# Reading side-chain swaps in a minibinder for a RavA-like lid domain

A tyrosine on a target helix, with a tryptophan close by on either side in the sequence, marks the site studied here. It belongs to an ATPase RavA-like AAA lid domain-containing protein from Bacteroidota.

Target sequence: MLQLQAAIPGIDLQPVRAQYVELISKLRLAGVAVSDRRAVKLQRLLAASALLCQRTTVIPSDMWVLRYIWDTDEQREVIAGIVNAVVEADEQPGQHPRALGAEAPNADAILSEVQALTAQWDQAETSLAERTVIKDQLRYLHGRAQWLPNEVQRSYVQEPLDALWQKVLQA

Starting minibinder, 80 residues: QPSEAERRRVLAELIPIIKELGGSGEFAEEVALILEDERIFRYLAAILEVLGDDDDDDKKFILRILEDFVEQYKRRRRRQ

In silico complex, binder last:
């Protein structure tokens, strides 16, 4: 049980409340069964995601948990589209959901990937679809970087990560 | 780091859900492997604690996230 359930009520969901209500409404309009009871339970998962990332506040990227509420394969893509739009619009880069399954991070590997993405982003011919893939990969690398074992390694990769993220936000 | 006893406890909660929804023994073994990763363990333990297994929607959610985590683990392994 443990500390998680006792801490969840203290997590602030206000910054995302309007987005969450809108997201649930979109899911319901798309035919996904989300009861009021389930919508309340899912808010606790948002809070748990924040807490496990050592935050006291929910951010839009915590809505990644909602990708898994589908009943059919057809719903899976619809739900993913709706949820990913919210997650991708989040200007807080640090907690990409895919980082949950990543192996232990390697600072040099992260830096190498950031440098490659930066070079790709700077190409004049980069399409919108390619830019979307770069944004997703960059969110992943931010999440992995948070699990680096010491502050020196984190700072080392964080600077180029932040630099590329600023370019992404200006586009 | 989670102890072996903690991982076995979480796995014991997941196995009935996997079996009820038609998951294979091979999939259950893959789930056991990913629980060795501390971050995956913490998230799965938290999901179980928040949702439990008290209705079909919760069980389906748990299975779907297990499938995704297993798939991500397998992709990472193939890239090495």
């Amino acid at each position: 049980m443990l500390q998680l359930q006792a801490a969840i009520p203290g997590i602030d969901l206000q910054p995302v409340r309007a987005q969450y209500v809108e997201l649930i409404s979109k899911l319901r309009l798309a035919g996904v069964a989300v009861s009021d009871r389930r919508a309340v339970k899912l808010q606790r998962l948002l809070a748990a995601s924040a807490l496990l990332c050592q935050r006291t506040t929910v951010i839009p990227s915590d809505m990644w948990v909602l990708r898994y509420i589908w009943d059919t394969d057809e719903q899976r893509e619809v739900i993913a589209g709706i949820v990913n739009a919210v997650v991708e619009a989040d200007e807080q880069p640090g907690q990409h959901p895919r980082a949950l399954g990543a192996e232990a991070p390697n600072a040099d590997a992260i830096l190498s990937e950031v440098q490659a993405l930066t070079a790709q982003w700077d190409q004049a011919e980069t399409s919108l679809a390619e830019r979307t893939v770069i944004k997703d990969q960059l969110r992943y690398l931010h999440g992995r970087a948070q699990w680096l074992p010491n502050e020196v390694q984190r700072s080392y990769v964080q600077e180029p990560l932040d630099a590329l993220w600023q370019k992404v936000l200006q586009a | 780091q989670p102890s072996e006893a903690e991982r076995r406890r979480v796995l014991a909660e997941l196995i009935p859900i996997i079996k009820e929804l038609g998951g294979s023994g091979e999939f259950a073994e893959e789930v056991a492997l990913i629980l060795e990763d501390e971050r995956i363990f913490r998230y799965l333990a938290a999901i179980l604690e928040v949702l439990g297994d008290d209705d079909d929607d919760d069980k389906k959610f748990i299975l779907r996230i297990l499938e995704d985590f297993v798939e991500q683990y397998k992709r990472r392994r193939r890239r090495q």

All structures and effects on binding are computed, from a model's assessment of the predicted interface, rather than measured. Each trial alters the parent, the best design so far, and every swap is in the binder.

## Trial 1: p.Ile40Gln/p.Arg42His

Problem: What happens when glutamine and histidine enter the binder's third helix?

Solution: The pair is predicted to be damaging, and the parent stays. Ile40 has no stable partner, and Arg42 only grazes target Leu52. The variant cannot be placed reliably, and these sparse contacts do not explain why.

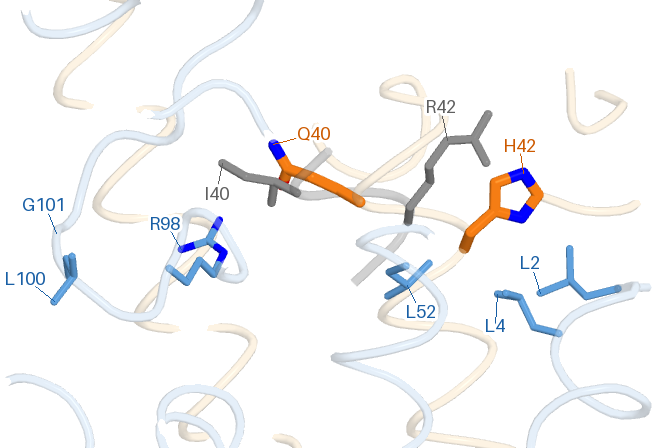
The p.Ile40Gln/p.Arg42His swaps, with old side chains gray, new ones orange, and target residues including Leu4, Leu52 and Arg98 blue. Dashes in these pictures mark polar contacts in a single prediction; only those that persist from model to model count as bonds in the text.

## Trial 2: p.Phe61Gly

Problem: How does glycine compare with phenylalanine in the fourth helix?

Solution: This swap is predicted to be severely damaging and is dropped. Phe61 lies against target Leu45, Val65, Tyr68 and Ile69, whereas the variant has no dependable placement. Glycine probably leaves that hydrophobic patch uncovered and may also loosen the helix.

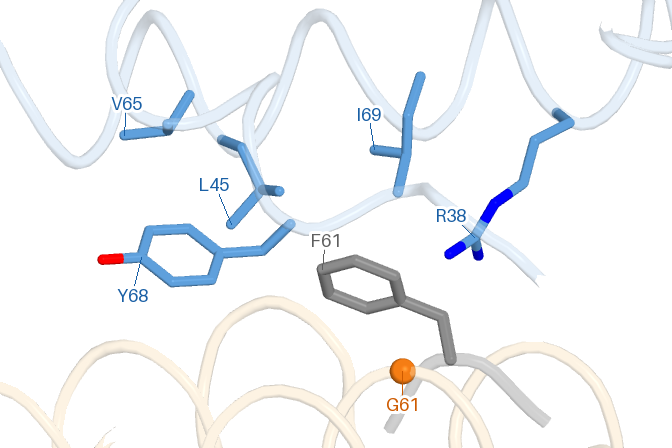
The p.Phe61Gly swap beside target Leu45, Val65, Tyr68 and Ile69.

## Trial 3: p.Ile47Met/p.Gln72Met

Problem: What do methionines in the third and fourth helices do?

Solution: Together they are predicted to be damaging, so neither is kept. Ile47 brushes target Leu45, while Gln72 lacks a lasting contact. The variant's position on the target is uncertain, leaving the cause unresolved.

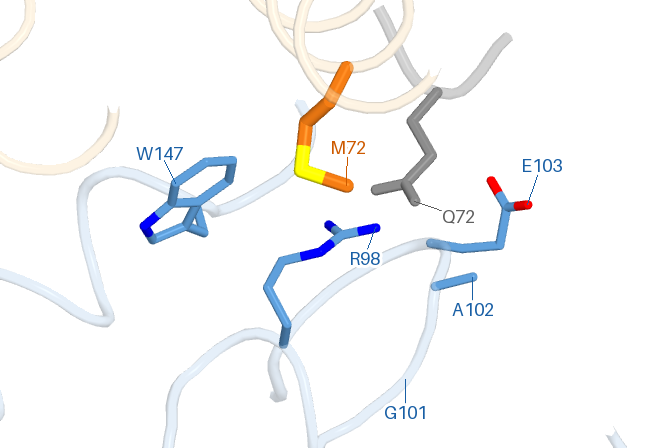
The p.Gln72Met swap with target Arg98, Ala102 and Glu103.

## Trial 4: p.Arg39Glu/p.Ala46Met

Problem: What follows from reversing one charge and enlarging an alanine in the third helix?

Solution: The combination is predicted to be advantageous and becomes the parent. Arg39 rests on target Trp147, whereas Glu39 forms a salt bridge with target Arg98. Ala46 hardly reaches target Leu4 and Leu52, but Met46 settles against both, plus Ile8 and Ala48.

The binder shifts, bringing its Phe69 and Gln72 to Arg98 and breaking the bridge from its Asp58 to target Arg38. Charge pairing and fuller hydrophobic contact may both help, but their effects cannot be separated.

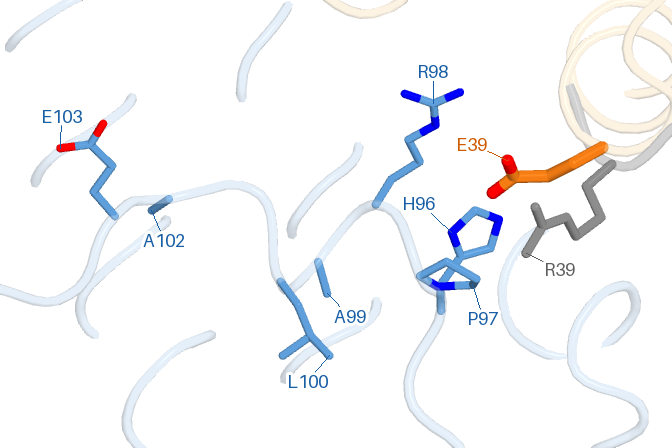
The p.Arg39Glu swap with target His96, Pro97 and Arg98.

## Trial 5: p.Glu39Gln/p.Ile40Asp

Problem: What if the negative charge moves one position along?

Solution: Predicted to be advantageous, both swaps carry forward. Gln39 gives up the bridge to target Arg98 and skims target Trp147. Asp40 takes over that bridge, where isoleucine offers only a glancing contact. Binder Tyr43 also gains target Ala48 and Ser49, and binder Arg79 pairs with target Glu103. Position 40 may present the acid better, although neither swap is tested alone.

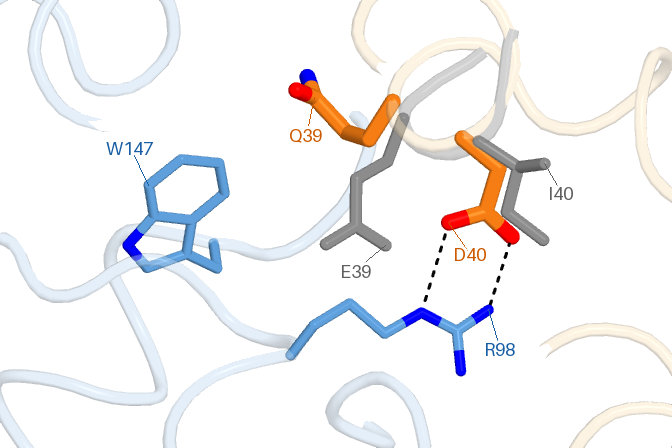
The p.Glu39Gln/p.Ile40Asp swaps with target Arg98 and Trp147, the old binder overlaid on the new pose.

## Trial 6: p.Asp40Glu/p.Asp55Lys

Problem: How does the design respond to a longer acid at 40 and a lysine in the loop at 55?

Solution: The result is predicted to be strongly damaging, and the parent stands. Glu40 preserves the bridge to target Arg98 and adds contact with target Trp147. Lys55, however, replaces a salt bridge to target Arg37 with neighbouring positive charges. That repulsion is the likelier cause, even though binder Asp53 picks up Arg37, but the longer acid may contribute.

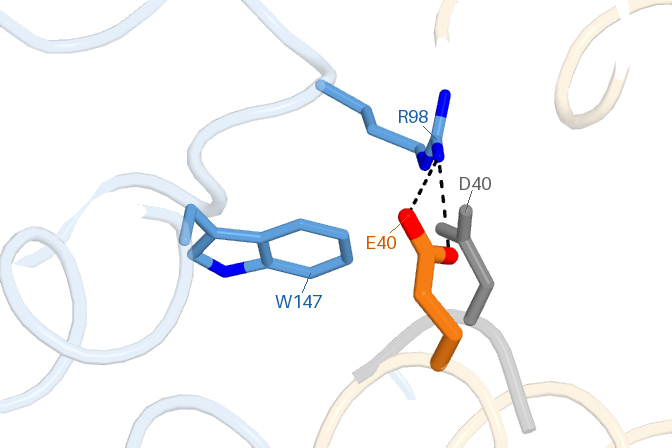
The p.Asp40Glu swap beside target Arg98 and Trp147.

## Trial 7: p.Val50Lys/p.Asp57Lys

Problem: What comes of placing lysines at 50 and 57?

Solution: They are predicted to be heavily damaging and are discarded. Val50 nestles against target Arg44 and Leu45, while Lys50 merely brushes target Gln5 and Arg44. Lys57 turns a like-charge encounter with target Asp71 into a salt bridge, but brings positive charge beside target Arg38. The binder shifts, and its Met46 loses target Ile8. Lost nonpolar contact and new repulsion could both matter.

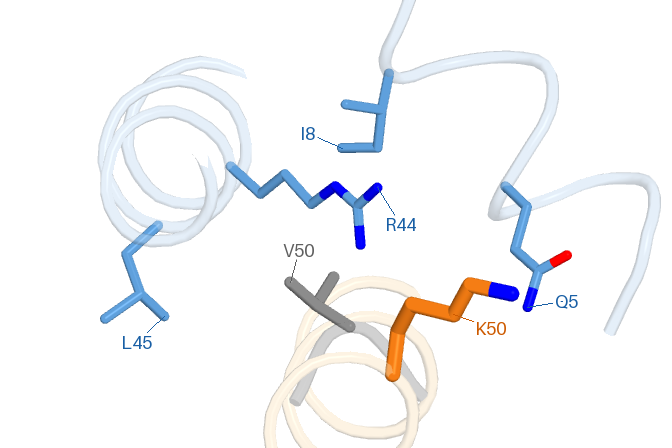
The p.Val50Lys swap among target Gln5, Ile8, Arg44 and Leu45.

## Trial 8: p.Arg79Lys

Problem: Does it matter which basic residue sits near the binder's C-terminus?

Solution: Lysine is predicted to be tolerated, with little change, so the parent is retained. Arg79 bridges to target Glu103, while Lys79 finds no steady partner. That bridge seems to add little.

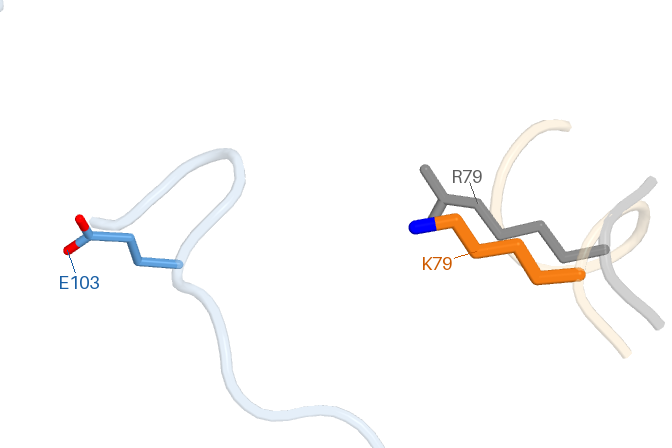
The p.Arg79Lys swap with target Glu103.

## Trial 9: p.Arg64Asn

Problem: What does a short amide do in place of arginine in the fourth helix?

Solution: Asparagine is predicted to be advantageous and joins the parent. Both side chains lie against target Tyr68 and Trp70, but Asn64 also hydrogen-bonds to their backbone. Its shorter reach plausibly suits those main-chain groups. Nearby, binder Lys60 loses its salt bridge to target Asp71 and instead leans on that residue and Trp70.

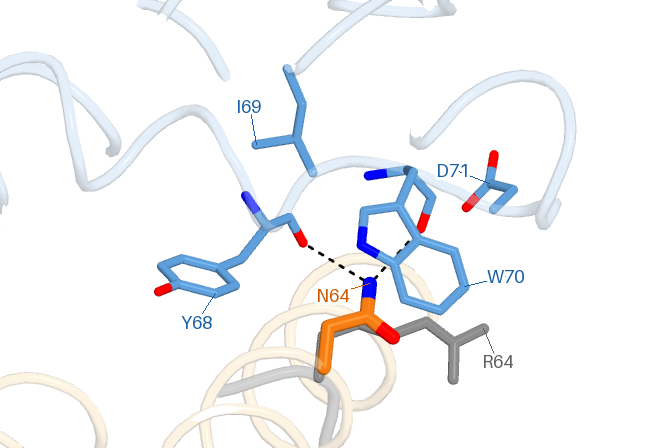
The p.Arg64Asn swap beside target Tyr68, Ile69, Trp70 and Asp71.

## Trial 10: p.Arg79Ala

Problem: What if residue 79 is trimmed to a methyl group?

Solution: The swap is predicted to be tolerated but essentially neutral, and is not adopted. Alanine loses arginine's contact and salt bridge with target Glu103, again suggesting a dispensable pairing.

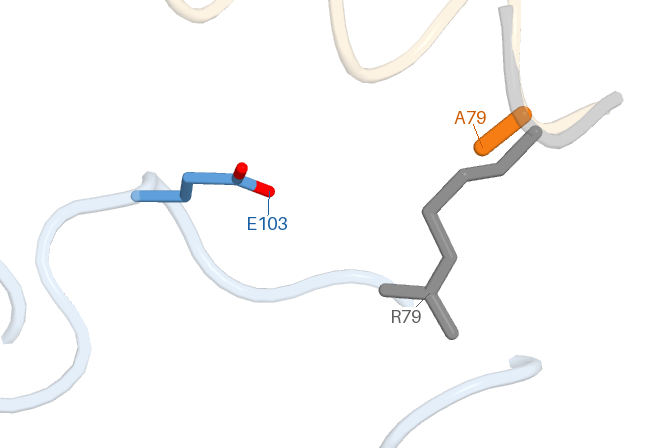
The p.Arg79Ala swap with target Glu103.

## Trial 11: p.Asp57Ala

Problem: What is the effect of removing the charge at 57?

Solution: Alanine is predicted to be tolerated, with no clear gain, and Asp57 stays. Ala57 still touches target Arg38, adds a hydrogen bond to it through the binder backbone, and removes the like charge near target Asp71. Binder Phe69 loses target Trp64, so gains and losses may cancel.

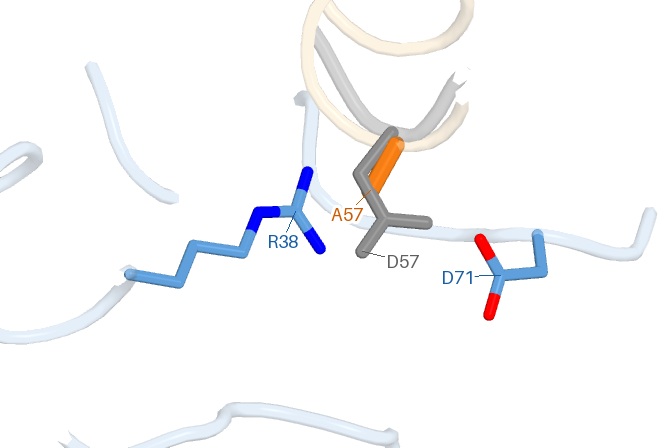
The p.Asp57Ala swap with target Arg38 and Asp71.

## Trial 12: p.Tyr43Leu

Problem: How does leucine fare in place of tyrosine in the third helix?

Solution: It is predicted to be advantageous, giving a new parent. Tyr43 touches target Ala48, Ser49, Leu52, Trp64 and Val65 and hydrogen-bonds to the backbone of Leu45. Leu43 keeps only Leu52 and Trp64, while the backbone of binder Val50 gains a hydrogen bond to target Arg44. Perhaps the smaller side chain lets the helix seat more comfortably. Binder Arg79 also parts from target Glu103.

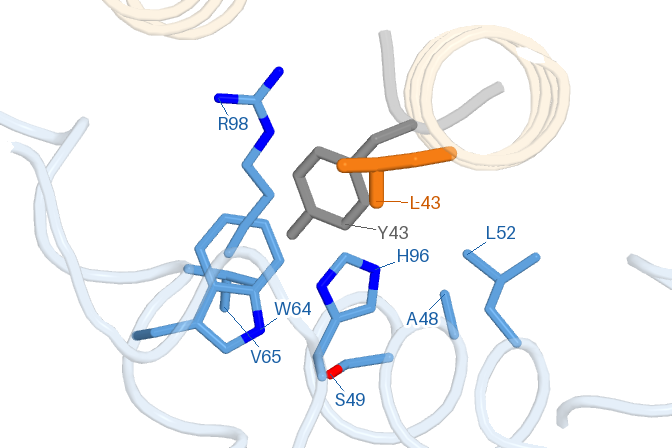
The p.Tyr43Leu swap among target Ala48, Ser49, Leu52, Trp64 and Val65.

## Trial 13: p.Arg42Leu/p.Glu67Gln

Problem: What happens when a base and an acid both become uncharged?

Solution: The pair is predicted to be tolerated, about level with the parent, which remains. Residue 42 goes from grazing target Leu4 and Leu52 to grazing Met1 and Leu52. Residue 67 still skims target Trp70 and now also Arg76. Both appear peripheral.

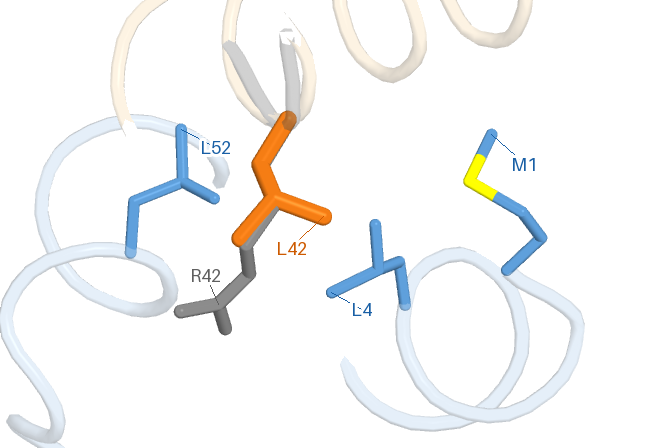
The p.Arg42Leu swap with target Met1, Leu4 and Leu52.

## Trial 14: p.Arg79Ala

Problem: How does alanine at 79 behave in the parent carrying Leu43?

Solution: Once more it is predicted to be tolerated without real benefit, and arginine stays. The salt bridge lost this time is to target Glu113, and alanine makes no stable contact. Neither glutamate seems an important partner for this position.

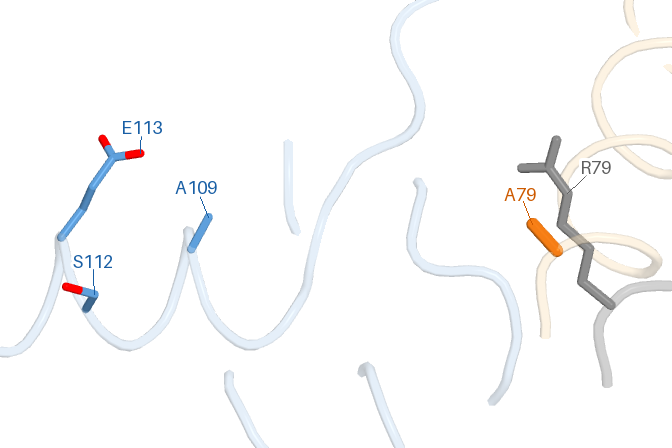
The p.Arg79Ala swap with target Ala109, Ser112 and Glu113.

## Trial 15: p.Gln72Asp

Problem: What does an acid at 72 do?

Solution: Aspartate is predicted to be tolerated, making little difference, and is not carried forward. Contact with target Ala102 gives way to a salt bridge with target Arg98, and binder Asp37 and Glu38 reach target Pro149. With binder Asp40 already pairing with Arg98, another acid may be redundant.

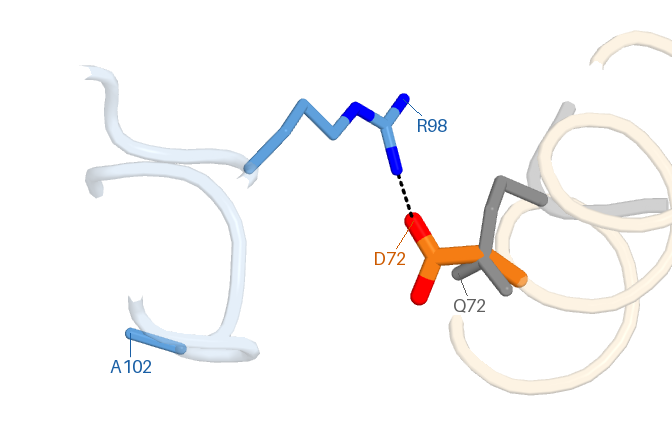
The p.Gln72Asp swap with target Arg98 and Ala102.

## The resulting design

The best design comes from trial 12. It carries p.Arg39Gln/p.Ile40Asp/p.Tyr43Leu/p.Ala46Met/p.Arg64Asn relative to the start, a combination predicted to be highly advantageous, with a confidently modelled interface.

Final sequence: QPSEAERRRVLAELIPIIKELGGSGEFAEEVALILEDEQDFRLLAMILEVLGDDDDDDKKFILNILEDFVEQYKRRRRRQ

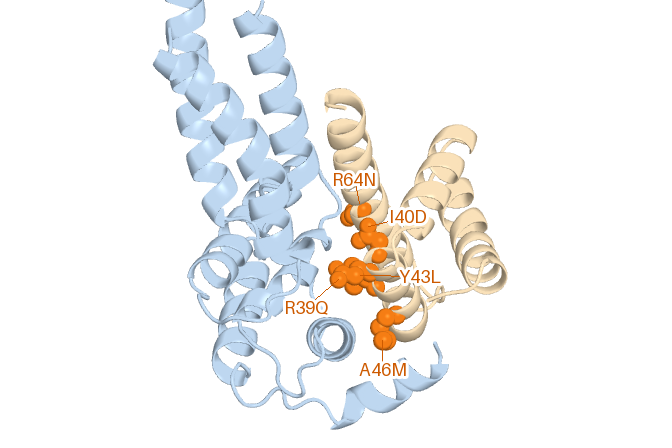
The whole final complex, with the target pale blue, the binder pale orange, and side chains that differ from the start as orange spheres.

## What this target wants

The predictions favor a hydrophobic face spanning the binder's third and fourth helices. Phe61 covers the target patch around Leu45 and Tyr68, and leucine suits position 43 better than tyrosine. Met46 reaches target Leu4, Ile8 and Leu52, and Val50 meets target Arg44 and Leu45, though the evidence for both comes from paired swaps.

Around that face, they favor a short amide at 64 for the backbone of target Tyr68 and Trp70. Paired swaps also suggest an acid at 40 for target Arg98 and another at 55 for target Arg37. Binder Asp58 bridges to target Lys41 but is untested.

The predictions argue against glycine at 61 and against the combinations that put lysine at 50, 55 or 57, near the target's arginines. The paired swaps at 40 and 42 and at 47 and 72 also fare poorly, for unclear reasons. Salt bridges from 72 or 79 make little predicted difference, so an extra contact does not by itself make a better design.